# Changes to a helical minibinder against a bacterial STAS domain

The starting design was a 74-residue minibinder that rested two helices against a mostly helical patch of a bacterial STAS domain-containing protein.

Target sequence: MDPEEILQITSTSDDQNPGWIQVNLAGKLSSDAAKWFRSEINRLLISGYREIDLDLSSLQYIDSFGLAELVPAYLGACEKKGTLRIINPRRLIRHILVSAHLDDVIEIGPAQEK

Starting design: SMILEAIAAALEQMKKDLKRLKELIEELKAKKRLSGEEKRLLPGYEFAYNAGQEQYPLTQELWKEQAKEEAENA

Modelled complex:
């Protein structure tokens, strides 16, 4: 199965904030899509983005390996003198991330109601 | 029941994930030198492993509670 069918990654930049990008994840951040996610984040960092807002509003599922990939994404942004933060996680997803203590490392915004 | 089967399937998947995460962590720690990417991956695997270790016994208790409820309602 194509990882792009499991996890859809889209991004939106802002000319008024050129080092910033919002990256939307839709579908499943799973072991089958983990390398695809890592590759896409690395490509954005290489392109010069430093401040990443990882929008999880459309993310339906995350497993152990998906969870594991959030840390290298964050560390990669920090190596470029920026950061990565998580925004708009659904309630279940936010619970999973906080239960793993990821909020001790990565800023995680409030859950959306859906 | 379908609920007990779903919880049992989740437990089996968690066990496979924890075993694989532990193997990956041990492989990275055994290397003399880690690449930059590997240095970033290791703490990610450790976070995921620790989270799974906390969640597994909680999920086992969920199975036991559900089984008790179904036995009482049978």
């Amino acid at each position: 199965m194509d990882p792009e069918e499991i996890l859809q990654i889209t991004s939106t930049s802002d000319d008024q904030n050129p080092g910033w990008i919002q990256v939307n994840l839709a579908g499943k951040l799973s072991s089958d899509a983990a390398k695809w996610f890592r590759s896409e984040i690395n490509r954005l960092l290489i392109s010069g983005y430093r401040e990443i807002d990882l929008d999880l509003s459309s993310l339906q599922y995350i497993d152990s390996f998906g969870l594991a990939e959030l840390v290298p994404a964050y560390l990669g942004a920090c190596e470029k003198k920026g950061t990565l933060r998580i925004i708009n996680p659904r309630r279940l997803i936010r619970h999973i991330l906080v239960s793993a203590h990821l909020d001790d490392v990565i800023e995680i915004g409030p859950a959306q109601e859906k | 029941s379908m609920i007990l089967e779903a919880i049992a399937a989740a437990l089996e998947q968690m066990k496979k994930d924890l075993k694989r995460l532990k193997e990956l962590i041990e492989e990275l720690k055994a290397k003399k030198r880690l690449s930059g990417e590997e240095k970033r991956l290791l703490p990610g695997y450790e976070f995921a492993y620790n989270a799974g270790q906390e969640q597994y016994p909680l999920t086992q208790e969920l199975w036991k509670e559900q089984a008790k409820e179904e036995a009482e309602n049978a």

On binder helix 1, D17, R20, L21 and L24 gathered around target F65. Helix 2 laid L41, Y45, F47, A48 and A51 across a nonpolar stretch that included target A68, V71, P72 and A100. Binder E37 and R40 formed salt bridges with target R38 and E79, respectively, and binder E54 hydrogen-bonded to target H101.

All structures and binding effects here came from computation, not experiment. Each variant was compared with the reference, the best design up to that point. Residues belong to the binder unless marked as the target's.

## 1. E37->D/A51->M

E37 paired with target R38, and A51 sat against target A100. Predicted binding was reduced, and the variant could not be placed reliably. Methionine may have been too bulky, but the two changes were not separated here.

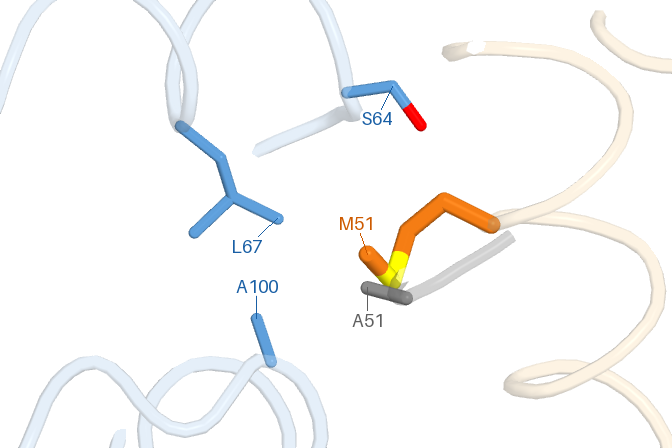
A51->M with target S64, L67 and A100; close-ups show the old side chain in gray, the new in orange and target residues in blue. Only one of the repeated predictions is pictured each time, with dashes for its possible hydrogen bonds; the discussion ignores those that don't recur across predictions.

## 2. A10->D

A10, on helix 1, had no lasting contact with the target. Predicted binding was greatly improved, and this variant became the reference. D10 made no steady contact either, while E37 gained a hydrogen bond to target N42 and L24 left target F65. The benefit may have been indirect; the contacts do not explain its size.

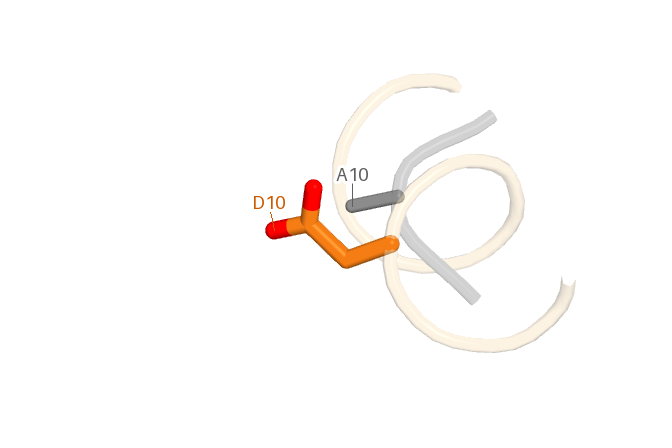
A10->D, with no target residue near enough to draw.

## 3. Q55->L

Q55, on helix 2, did not consistently touch the target. With leucine there, predicted binding was greatly reduced. L55 only grazed target I96; L24 and Y45 met target F65, and E37 lost its bond to target N42. Such distant effects suggest that the binder shifted.

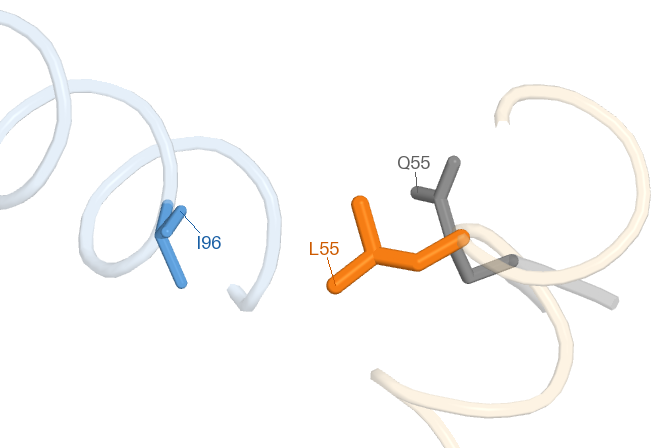
Q55->L beside target I96.

## 4. D17->N/A48->G

D17 lay against target S64 and F65, hydrogen-bonding to the serine, and A48 rested on target A68. Predicted binding was essentially unchanged, so the reference was kept. N17 bonded to target D63 instead, while G48 barely reached the surface. Gains, including L41 against target P72, may have offset contacts lost by E37, Y45 and A51.

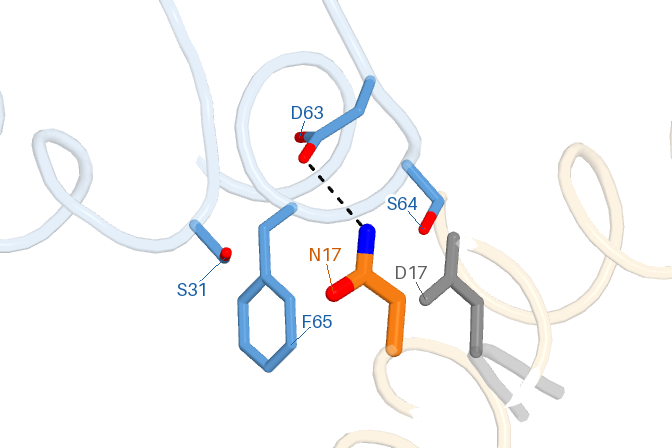
D17->N with target S31, D63, S64 and F65.

## 5. L21->M

L21 leaned on target F65. The change greatly reduced predicted binding. M21 touched both target S64 and F65, but D17 stopped packing against that serine and lay near target D63. The longer side chain may have brought these two negative charges together.

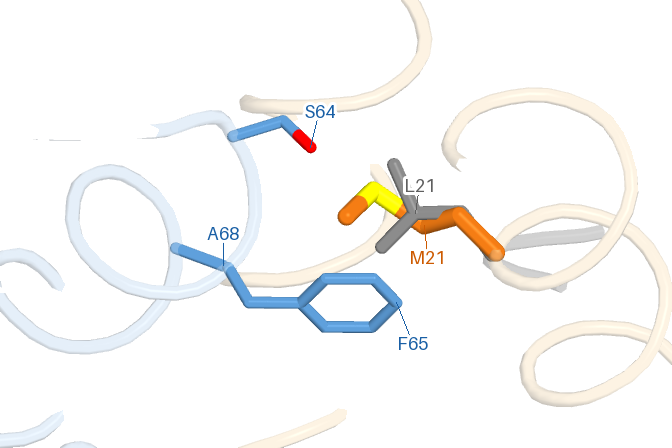
L21->M with target S64, F65 and A68.

## 6. L58->M

L58 had no stable partner on the target. Predicted binding was about unchanged, and methionine was not retained. M58 also stayed off the interface, which probably explains the tolerance, although L41 gained contact with target P72.

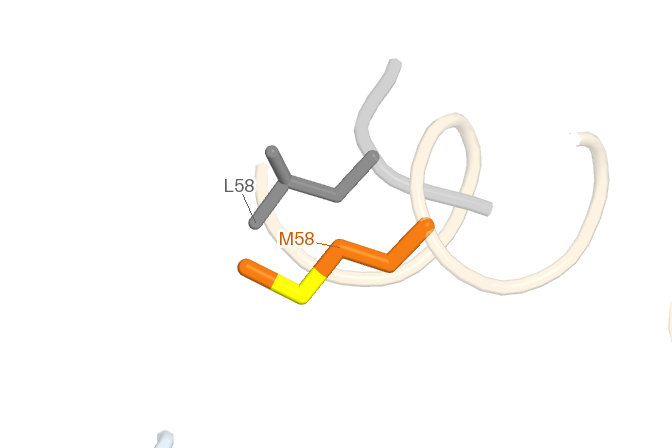
L58->M, with no target residue within drawing range.

## 7. A48->G

The methyl group of A48 rested on target A68. Removing it reduced predicted binding. G48 only brushed target S64 and A68, D17 approached the like charge of target D63, and E37 lost its bond to target N42. Glycine gives up packing and helix stability, costs that the accompanying change may have masked in variant 4.

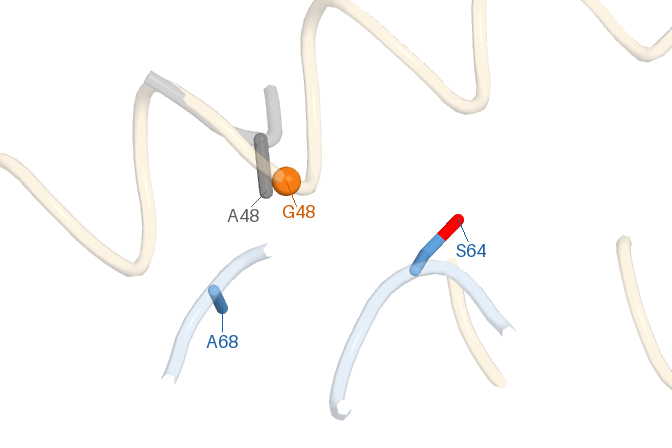
A48->G facing target S64 and A68.

## 8. G44->S

G44 lightly touched target A68, V71 and P72. Predicted binding was greatly reduced, and no dependable bound arrangement emerged. Helix 2 probably passed too close to this nonpolar surface to fit even a small polar side chain.

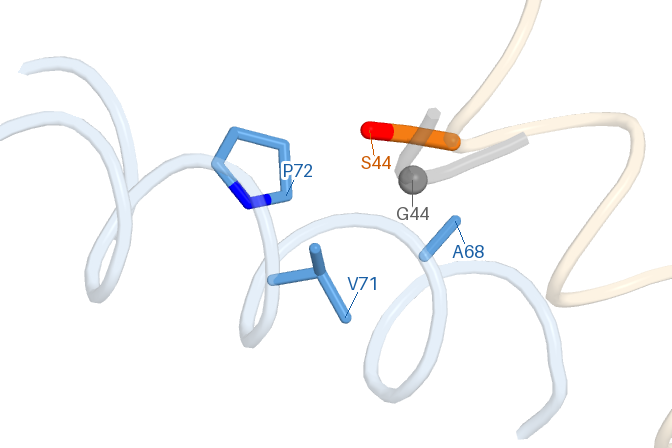
G44->S facing target A68, V71 and P72.

## 9. A51->V

A51 sat against target A100. With valine, predicted binding was reduced. V51 kept that contact, but F47 and E54 both lost target H101, and E37 lost target N42. Extra bulk may have displaced the helix, which would also fit the methionine in variant 1.

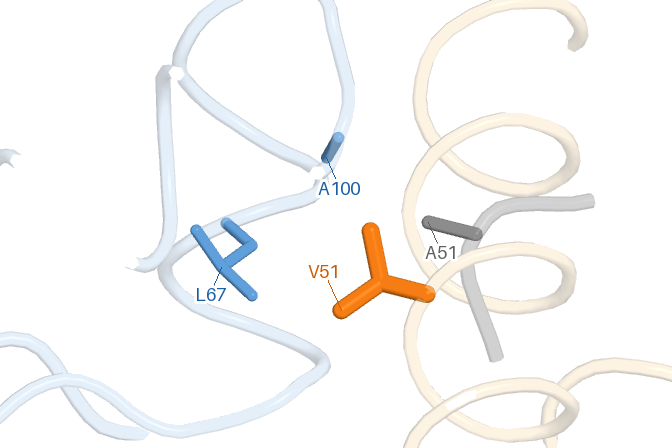
A51->V with target L67 and A100.

## 10. Q55->L/L58->M

Neither Q55 nor L58 steadily engaged the target. Together, the changes greatly reduced predicted binding. L55 skimmed target S99, D17 came off target F65, and E37 lost target N42. Variants 3 and 6 point to Q55->L as the likely cause.

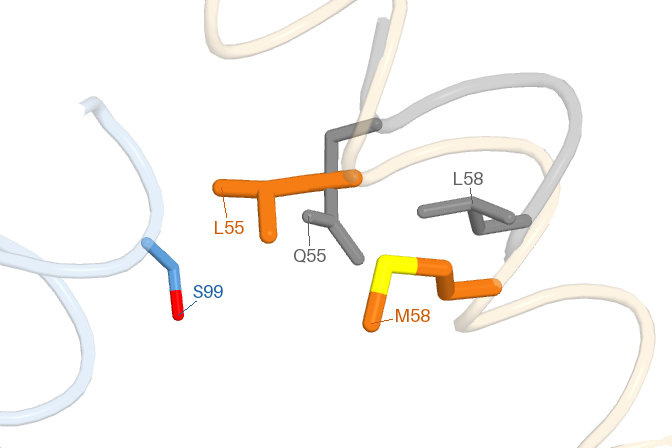
Q55->L/L58->M with target S99.

## 11. L18->A/G52->L

L18 on helix 1 and G52 on helix 2 both lacked regular target contacts. Predicted binding was improved, and both changes joined D10 in the new reference. L52 reached target S64 and L41 settled against target P72, while A18 stayed off the interface. Leucine may have filled a gap, but neither change was tested alone.

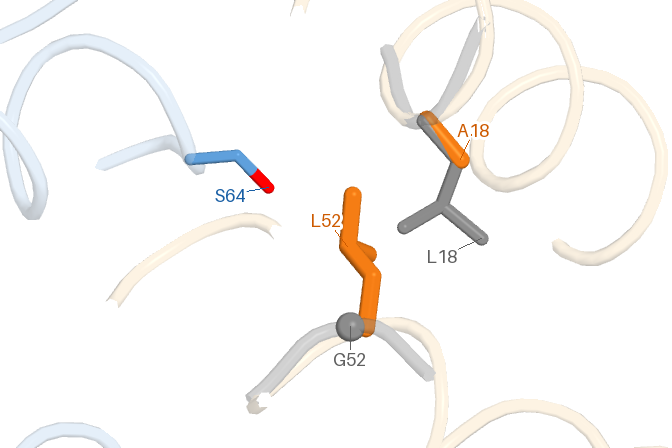
L18->A/G52->L with target S64.

## 12. D17->N/Q55->L

In the new reference, D17 touched target F65 and Q55 had no steady partner. Predicted binding was greatly reduced. N17 hydrogen-bonded to target S64 and L55 packed against target S99, yet E37 again lost target N42. The added contacts apparently could not make up for the cost of the pair.

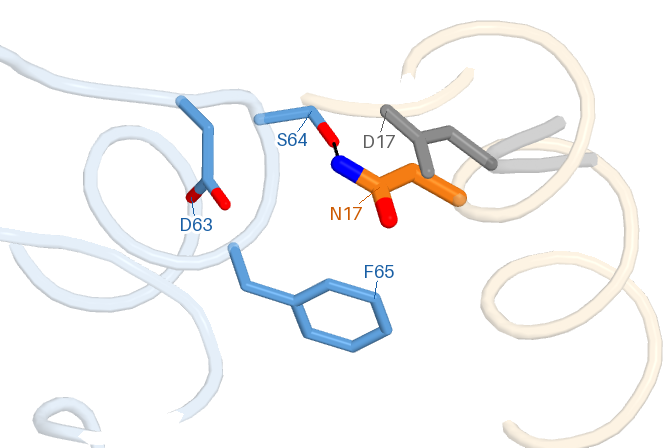
D17->N with target D63, S64 and F65.

## 13. E37->D

E37 lay along target R38, forming a salt bridge, and hydrogen-bonded to target N42. Shortening it left predicted binding roughly unchanged, and the reference stood. D37 kept both polar links, though it no longer packed against the arginine and L41 left target P72. The acidic group seemed to matter more than its reach, making A51->M the likelier problem in variant 1.

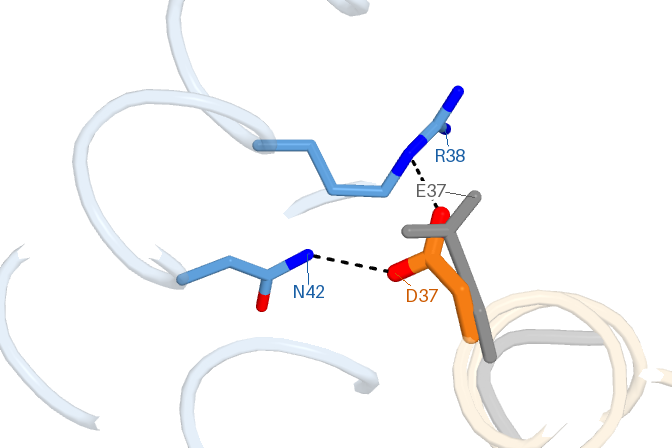
E37->D with target R38 and N42.

## 14. D17->S

D17 lay against target F65. Serine greatly reduced predicted binding and left the binder's placement uncertain. Loss of either charge or size could have been responsible.

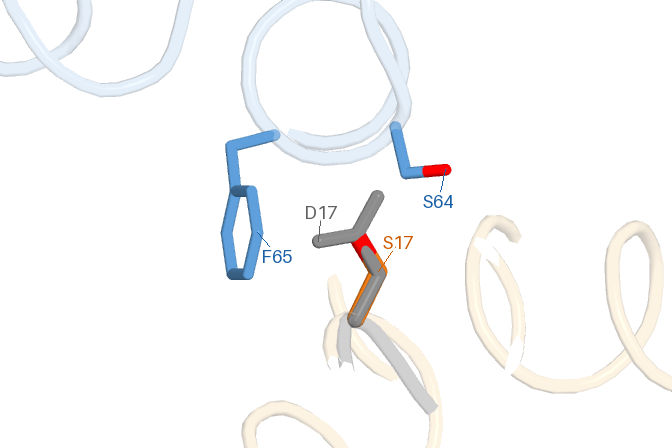
D17->S, laid onto the reference's pose, with target S64 and F65.

## 15. D17->N/L52->G

D17 contacted target F65, and L52 contacted target S64. For this pair, predicted binding was reduced. N17 stayed on the aromatic ring, whereas G52 no longer reached the target. The missing packing, the missing charge or both may have contributed.

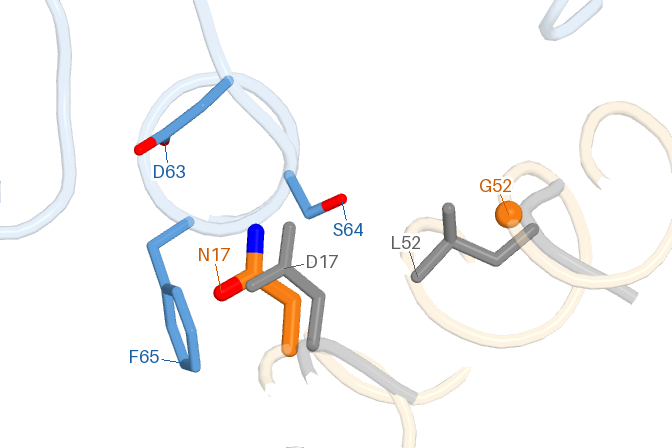
D17->N/L52->G with target D63, S64 and F65.

## 16. D17->N

D17, beside target F65, was exchanged for its neutral amide with L52 left in place. Predicted binding was greatly reduced. N17 kept the same contact, so packing does not explain the loss. The charge may have mattered in a way that depended on its surroundings, since asparagine cost less in variants 4 and 15, both with G52.

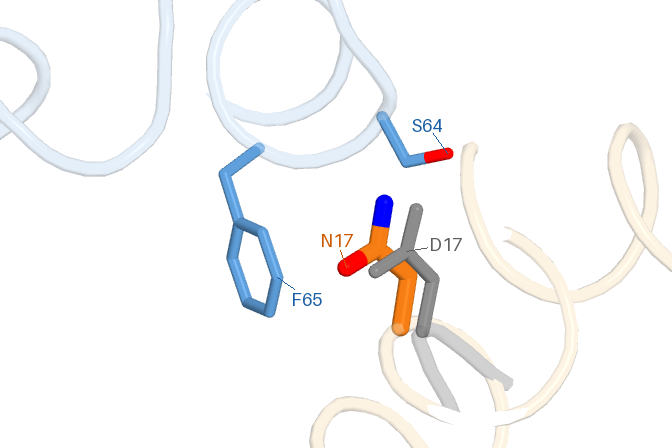
D17->N with target S64 and F65.

## 17. E54->I/Q55->L

E54 hydrogen-bonded to target H101, while Q55 made no lasting contact. Making both nonpolar greatly reduced predicted binding. I54 met target S99, and L55 grazed target I96 and S99. Target H101 lost both the hydrogen bond and its contact with F47, and E37 lost target N42. The new packing was probably a poor substitute, though the share due to E54->I is unknown.

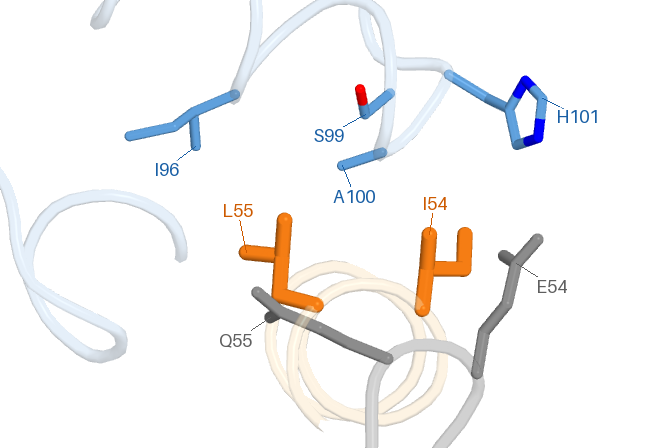
E54->I/Q55->L with target I96, S99, A100 and H101.

## 18. Q55->L

Q55, still without a steady partner, was changed alone in the reference carrying A18 and L52. Predicted binding was greatly reduced. L55 scarcely reached target S99, and although D17 gained a bond to target S64, E37 lost target N42 and L41 lost target P72. Leucine again seemed to loosen the opposite end of helix 2.

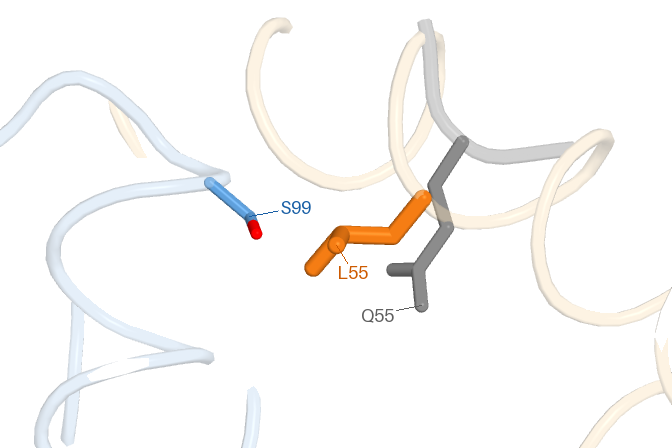
Q55->L beside target S99.

## 19. Q55->L/L58->M

Q55 and L58, neither in steady contact with the target, were changed together in the same reference. The outcome was greatly reduced predicted binding. L55 brushed target I96 and S99, and M58 brushed target H95. The losses at E37 and L41 matched variant 18, suggesting that methionine did little to offset the leucine.

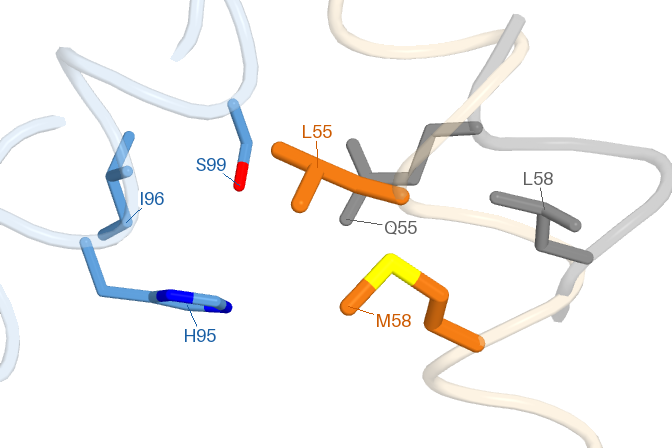
Q55->L/L58->M with target H95, I96 and S99.

## The final design

The best design was variant 11, carrying A10->D/L18->A/G52->L. Its predicted binding was greatly improved over the start, and its interface was modelled with confidence.

Final sequence: SMILEAIAADLEQMKKDAKRLKELIEELKAKKRLSGEEKRLLPGYEFAYNALQEQYPLTQELWKEQAKEEAENA

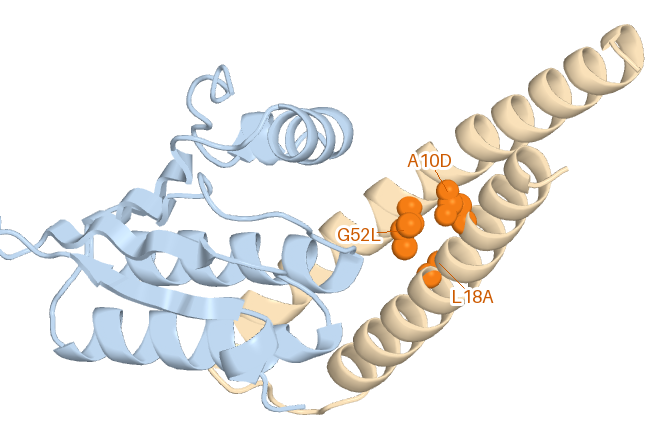
The final complex, with the target in pale blue, the binder in pale orange and side chains that differ from the start as orange spheres.

## What this target wants from a binder

The predictions favored a close-fitting, largely nonpolar face on helix 2. F47 lay among target L67, V71, A100, H101 and L102, with L41 on target R38 and P72, and Y45 on target A68. Small residues suited the closest approaches: glycine at 44 and alanine at 48 and 51. On helix 1, D17, R20 and L21 surrounded target F65, with aspartate preferred at 17 and leucine over methionine at 21.

Polar links flanked this core: either acid at 37 for target R38 and N42, R40 for target E79, and E54 for target H101. R20, R40, L41, Y45 and F47 were never varied, so their roles rest on modelled contacts alone. The predictions also favored D10, Q55 and the A18/L52 pair, although among these only L52 steadily touched the target.

They disfavored added bulk at 44 or 51, glycine alone at 48, and serine or asparagine at 17 in the final design. Leucine at 55 greatly reduced predicted binding in every variant that carried it.